# Designing a minibinder against a DUF222 domain-containing protein from Gordonia

Target sequence: MQELHRITTELQTVDLTQCSDAEIVDVAAETERAIARLTFAGDRQLVEATERDLPRKTGHRSVIQFMTHRLRVAHPMRRRDQMSATATFPNLTGEPLPESPQV

Starting binder sequence: MSDEEALDKLLDSFLESVEESDEKEVSNTIEVEWNGKKYTIHLAFMKASDDSPPFLQIYIPELQEVIPVEDGDTAEELIEDAKEQIKEVLSQ

All structures and binding outcomes described here are computed, not measured.

## A44V + E70D

With A44V + E70D, computed binding goes down, so the starting binder remains the baseline. There, binder Ala44 rests against target Ala85 and Phe89, while binder Glu70 forms a salt bridge with target Arg78. Valine branches close to the backbone and aspartate has less reach than glutamate, so either swap could disturb the fit. The new complex cannot be modelled reliably, leaving the cause open.

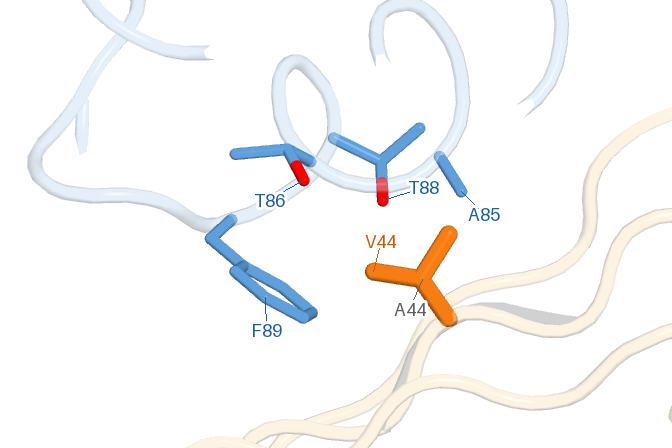
A44V laid onto the baseline's pose, with the old side chain in gray, the new one in orange and target Ala85, Thr86, Thr88 and Phe89 in blue. Only one of the repeated predictions is pictured each time, with dashes for its possible hydrogen bonds; some don't hold up in repeat predictions, and the text doesn't count them.

## A44V + F55I

The pair A44V + F55I is expected to reduce affinity and is dropped. In the baseline, Phe55 on the binder's third strand lies against target Gln82 and Ala85. Again there is no dependable model of the new complex. Sharing A44V with the previous design makes that valine a suspect, but it is never tested alone.

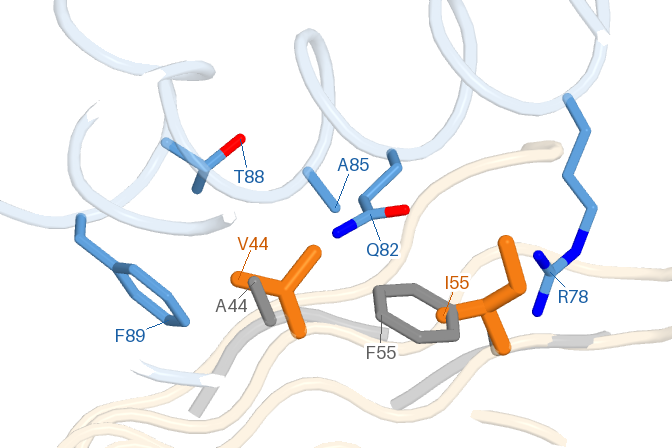
A44V + F55I beside target Arg78, Gln82, Ala85 and Phe89.

## M46V + S52N

Computed binding goes up with M46V + S52N, and this design becomes the baseline. On the binder's second strand, Val46 keeps methionine's contact with target Asp81 and adds Ala85. In the binder's loop, Asn52 preserves serine's hydrogen bond to target Asp81, while also bonding to the backbone of Met77 and leaning on Arg78. Its longer amide side chain plausibly reaches more partners than a hydroxyl can. Binder Lys24 gains a salt bridge to target Asp81 as well. Neither swap can be credited alone.

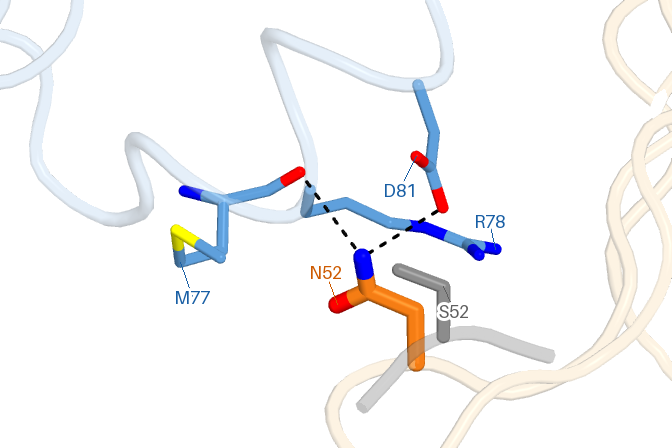
S52N with target Met77, Arg78 and Asp81.

## K24H + H42V

K24H + H42V sends computed binding sharply down, and the baseline stands. Binder Lys24 normally pairs with target Asp81, and binder His42 sits against target Phe89 and Pro90. Histidine is mostly uncharged, unlike lysine, and valine lacks a flat ring, so both interactions could suffer. This remains inference, since the altered binder cannot be placed with confidence.

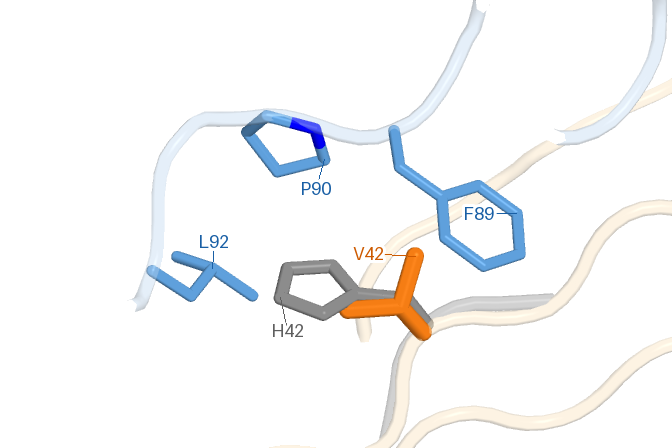
H42V near target Phe89, Pro90 and Leu92.

## H42L + V46M + E65Q

Together, H42L + V46M + E65Q are expected to reduce affinity greatly, and none is kept. They remove the binder's ring beside target Phe89 and Pro90, restore methionine near target Asp81 and Ala85, and neutralize a glutamate that pairs with target Arg33. No trustworthy model shows the new contacts. Both designs that replace His42 fare badly, which suggests that its ring matters, although each carries other swaps.

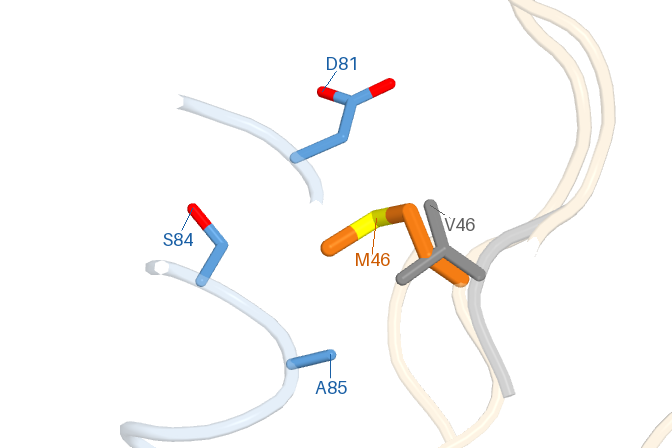
V46M alongside target Asp81, Ser84 and Ala85.

## P53V

P53V leaves computed binding about the same, so the baseline keeps proline. Neither residue at this binder loop position holds a lasting contact with the target. Changes elsewhere may offset each other: for example, binder Ser27 gains a hydrogen bond to target Thr88, while binder Asn52 loses its bond to the backbone of target Met77.

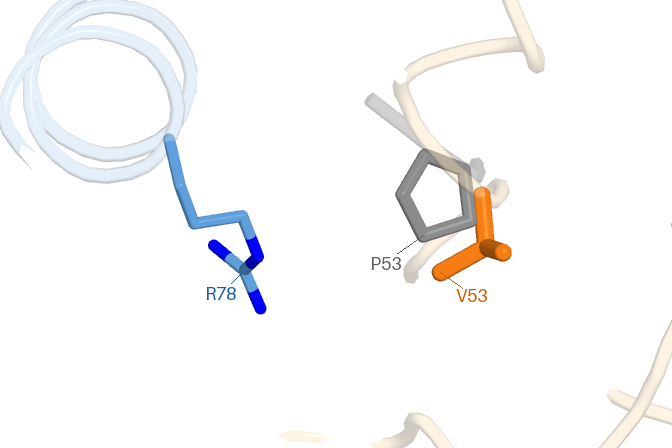
P53V shown with target Arg78.

## A44F + F55S

Predicted affinity holds roughly steady with A44F + F55S, and the pair is not adopted. Binder Phe44 extends beyond alanine's partners, target Ala85 and Phe89, to reach Phe40, Thr86 and Leu92. Binder Ser55, however, gives up the old ring's contacts with target Gln82 and Ala85 and only grazes Arg78. The binder also shifts, and its His42 leaves target Phe89. Gains and losses may cancel, and position 44 can evidently hold a large residue in this setting.

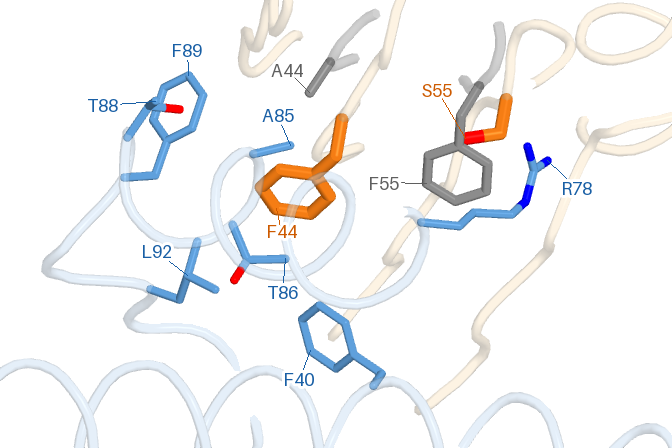
A44F + F55S among target Phe40, Arg78, Ala85, Thr86, Phe89 and Leu92.

## K24R

K24R makes little difference to computed binding, and lysine stays. Arginine in this binder loop forms the same salt bridge with target Asp81, so the two positive side chains appear interchangeable here.

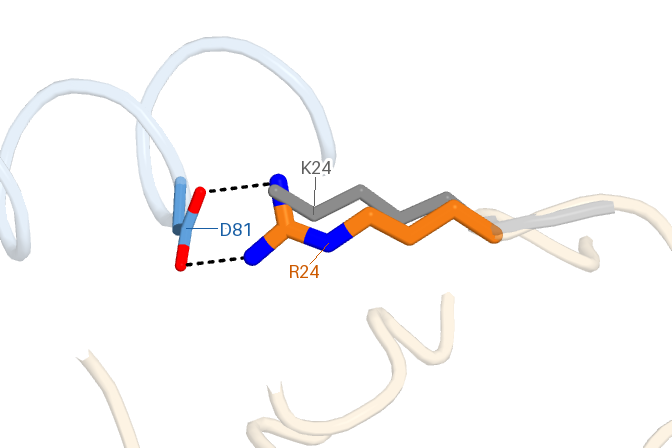
K24R next to target Asp81.

## P68Y

The swap P68Y is expected to enhance affinity and joins the baseline. Proline on the binder's fourth strand touches only target Ala36, whereas tyrosine also reaches Thr39 and Gln82. The large ring probably helps by spanning two helical segments of the target. Elsewhere, binder Ser27 gains a hydrogen bond to target Thr88, while binder Val46 and Phe55 lose touch with target Ala85.

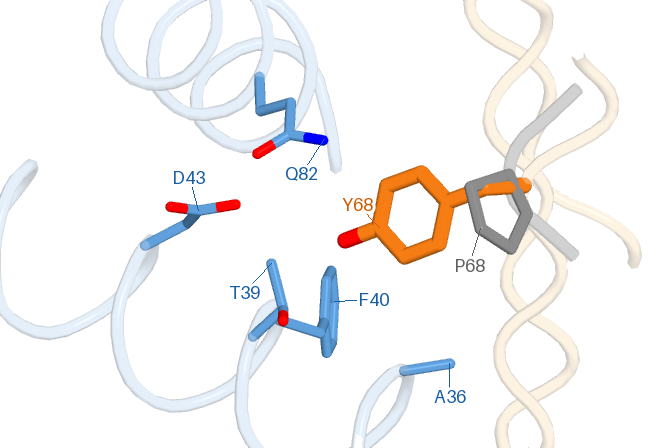
P68Y with target Ala36, Thr39, Phe40, Asp43 and Gln82.

## Q57L

Computed binding goes up by a large margin with Q57L, which is carried forward. Glutamine on the binder's third strand hydrogen-bonds to target Thr86 and touches Phe89. Leucine gives up that bond but nestles among target Phe40, Ala85, Thr86 and Phe89. This patch is largely nonpolar, so burying a hydrocarbon there is probably more favorable than burying an amide, which must shed its water. Among other adjustments, target Arg37 trades a backbone hydrogen bond from binder Gln64 for a salt bridge with binder Glu65.

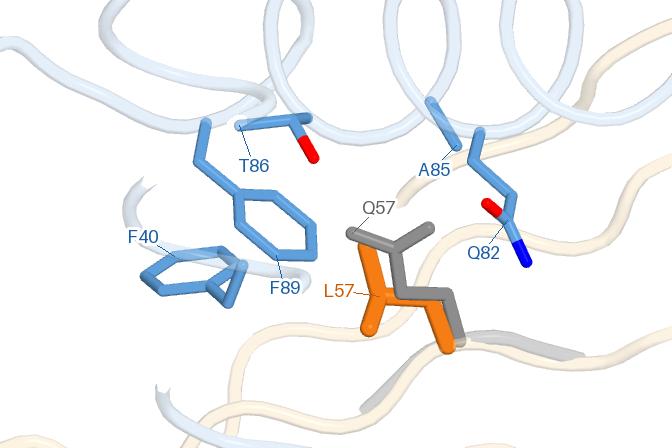
Q57L amid target Phe40, Gln82, Ala85, Thr86 and Phe89.

## K24H + E25I + V66A

The combination K24H + E25I + V66A raises computed binding and becomes the baseline. Binder His24 loses lysine's salt bridge and only brushes target Asp81. On the first strand, binder Ile25 replaces glutamate's hydrogen bonds to target Ser84 and the Ala85 backbone with nonpolar contact on the same residues, and no longer meets Thr88. Binder Ala66 retains target Phe40 but lets go of Ala36 and Arg37.

These changes are mostly losses, so the contacts do not readily explain the gain. Removing a negative charge near target Asp81 might help, but no single swap is isolated.

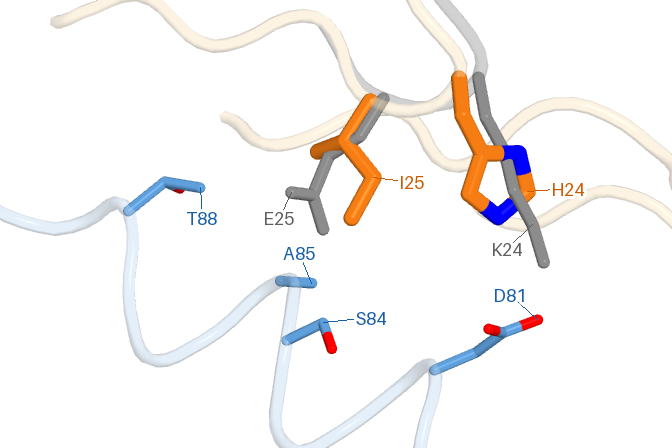
K24H + E25I beside target Asp81, Ser84, Ala85 and Thr88.

## F55V + L57F + Y68M

With F55V + L57F + Y68M, computed binding falls steeply, and the design is set aside. Binder Val55 loses phenylalanine's hold on target Asp81 and Gln82. Binder Phe57, though larger than leucine, keeps only target Ala85 and Phe89. Binder Met68 touches just target Thr39, forfeiting tyrosine's wider contacts, which by now include hydrogen bonds to target Asp43 and the Phe40 backbone. The interface thins at every changed position, so any of them could contribute.

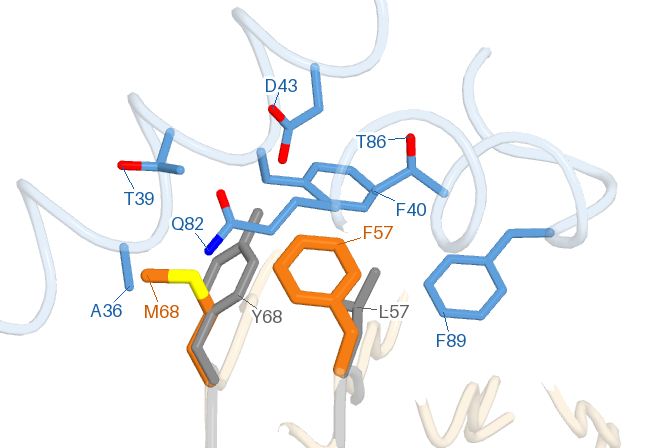
L57F + Y68M with target Ala36, Thr39, Phe40, Asp43, Thr86 and Phe89.

## F55Y + L57Y

F55Y + L57Y is expected to reduce affinity substantially, so the baseline is unchanged. Both binder tyrosines keep their predecessors' contacts and add hydrogen bonds: Tyr55 to the backbone of target Asp81 and Gln82, and Tyr57 to target Asp43 and Thr86. Meanwhile, binder Tyr68 loses its bond to target Asp43 and its contact with Gln82, and binder Glu65 loses its salt bridge to target Arg37. The new bonds may fail to repay the cost of burying hydroxyls and displacing existing partners.

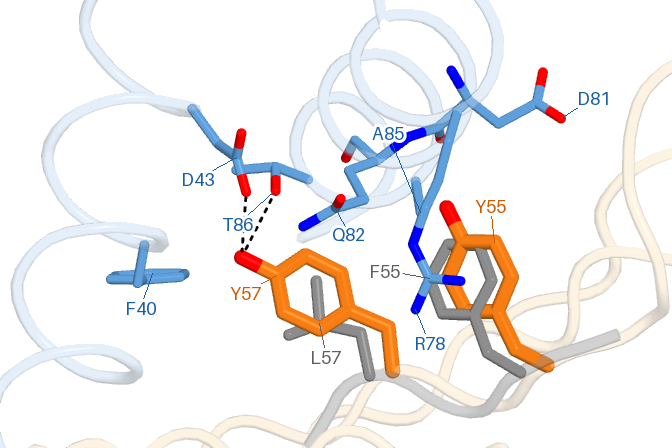
F55Y + L57Y among target Phe40, Asp43, Asp81, Gln82 and Thr86.

## L43Y

Computed binding is essentially unchanged by L43Y, and leucine is retained. Either side chain on the binder's second strand only skims target Phe89. Side chains alternate sides along a strand, so with positions 42 and 44 facing the target, position 43 probably points away.

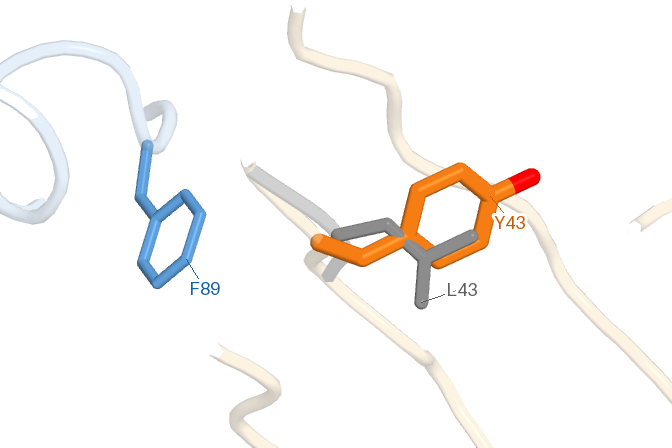
L43Y shown with target Phe89.

## Y59W

Y59W has no clear effect on predicted affinity and is not kept. Like tyrosine, tryptophan on the binder's third strand lies against target Phe40 and Phe89, and it additionally reaches Leu92. Tyrosine seems already to supply the useful aromatic surface.

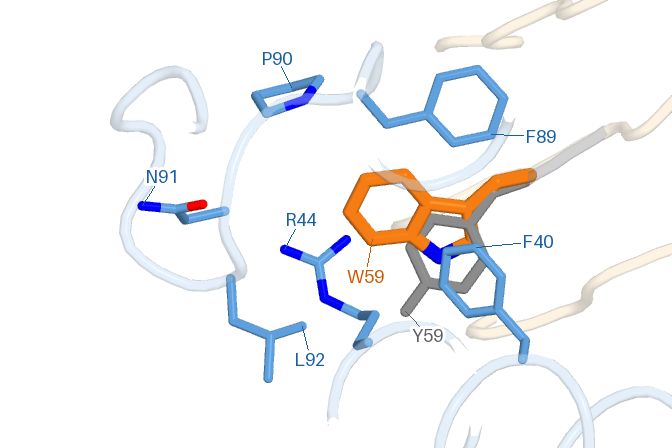
Y59W near target Phe40, Arg44, Phe89 and Leu92.

## Q92E

After Q92E, computed binding stays level, and the baseline keeps glutamine. This last residue of the binder makes only glancing contact with target Arg33, and glutamate finds no stable partner. A likely mobile chain end is a poor anchor for a salt bridge.

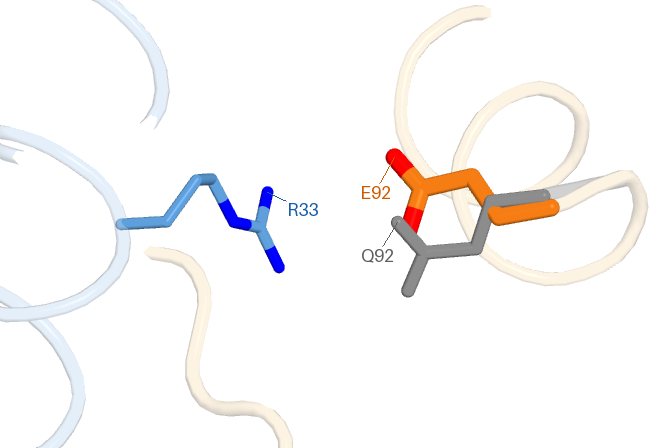
Q92E with target Arg33.

## E70R

The charge reversal E70R is expected to leave affinity much as it is, and is not adopted. The binder's loop loses its salt bridge to target Arg78 and places a positive charge beside it. Yet the new arginine also rests against that residue and hydrogen-bonds to target Gln82. These contacts may compensate, or the original bridge may be worth little.

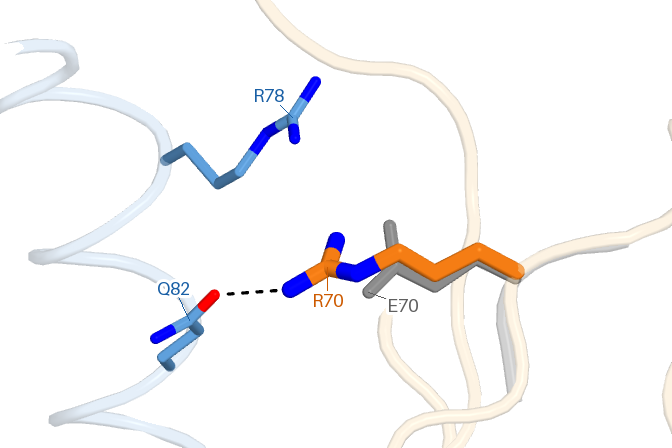
E70R beside target Arg78 and Gln82.

## S49A

Computed binding hardly moves with S49A, so serine remains. Binder Ser49 sits in a loop at the fringe of target Asp81, and alanine makes no persistent contact. Binder Asn52 also slips off target Arg78, apparently at little cost.

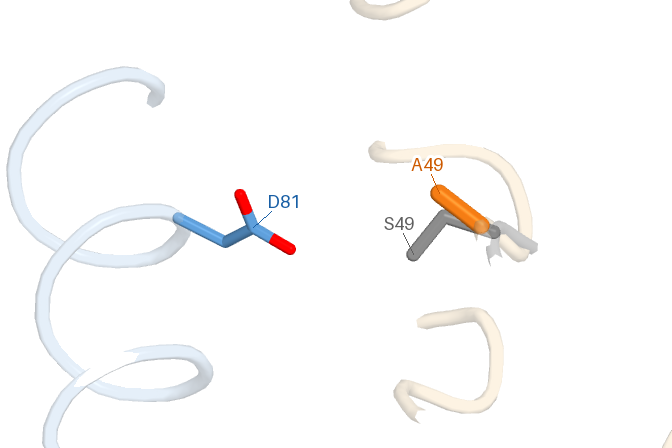
S49A shown with target Asp81.

## K24H + E25I + M46V + S52N + Q57L + V66A + P68Y

The best design overall carries these swaps. Its computed binding is far above that of the starting binder, and its interface is predicted with confidence.

Final binder sequence: MSDEEALDKLLDSFLESVEESDEHIVSNTIEVEWNGKKYTIHLAFVKASDDNPPFLLIYIPELQEAIYVEDGDTAEELIEDAKEQIKEVLSQ

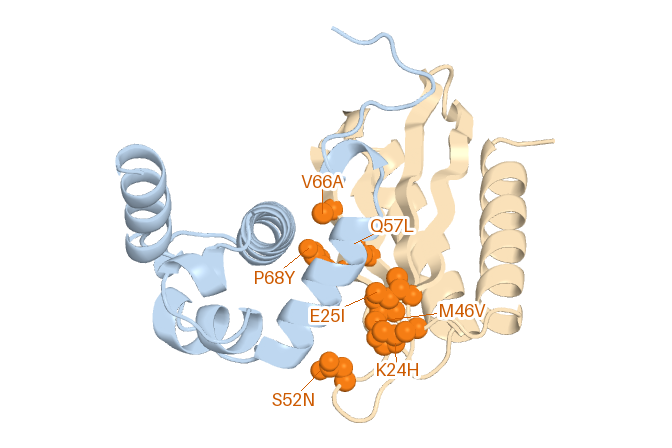
The whole final complex, with the target in pale blue, the binder in pale orange and side chains that differ from the start as orange spheres.

## What this target wants from a binder

The predictions favor binder strands that cover the target's nonpolar patch around Phe40, Ala85 and Phe89. The clearest preferences are for leucine at binder position 57, in the middle of that patch, and tyrosine at 68, which spans target Ala36, Thr39 and Gln82 and hydrogen-bonds to Asp43. At binder position 59, either tyrosine or tryptophan serves.

Evidence from combined swaps is less direct. On the binder, it favors nonpolar Ile25 and Val46 against the target helix from Asp81 to Ala85, a hydrogen-bonding Asn52 near target Met77 and Asp81, and keeping the rings of binder His42 and Phe55. A small alanine suffices at position 66.

The predictions disfavor combinations that put an aromatic ring at binder position 57, place valine at 44 or replace His42 with an aliphatic residue. The swaps tried at 43, 49, 53, 70 and 92 offer little. Overall, well-fitted nonpolar contact does more for predicted affinity here than simply adding hydrogen bonds or preserving every salt bridge.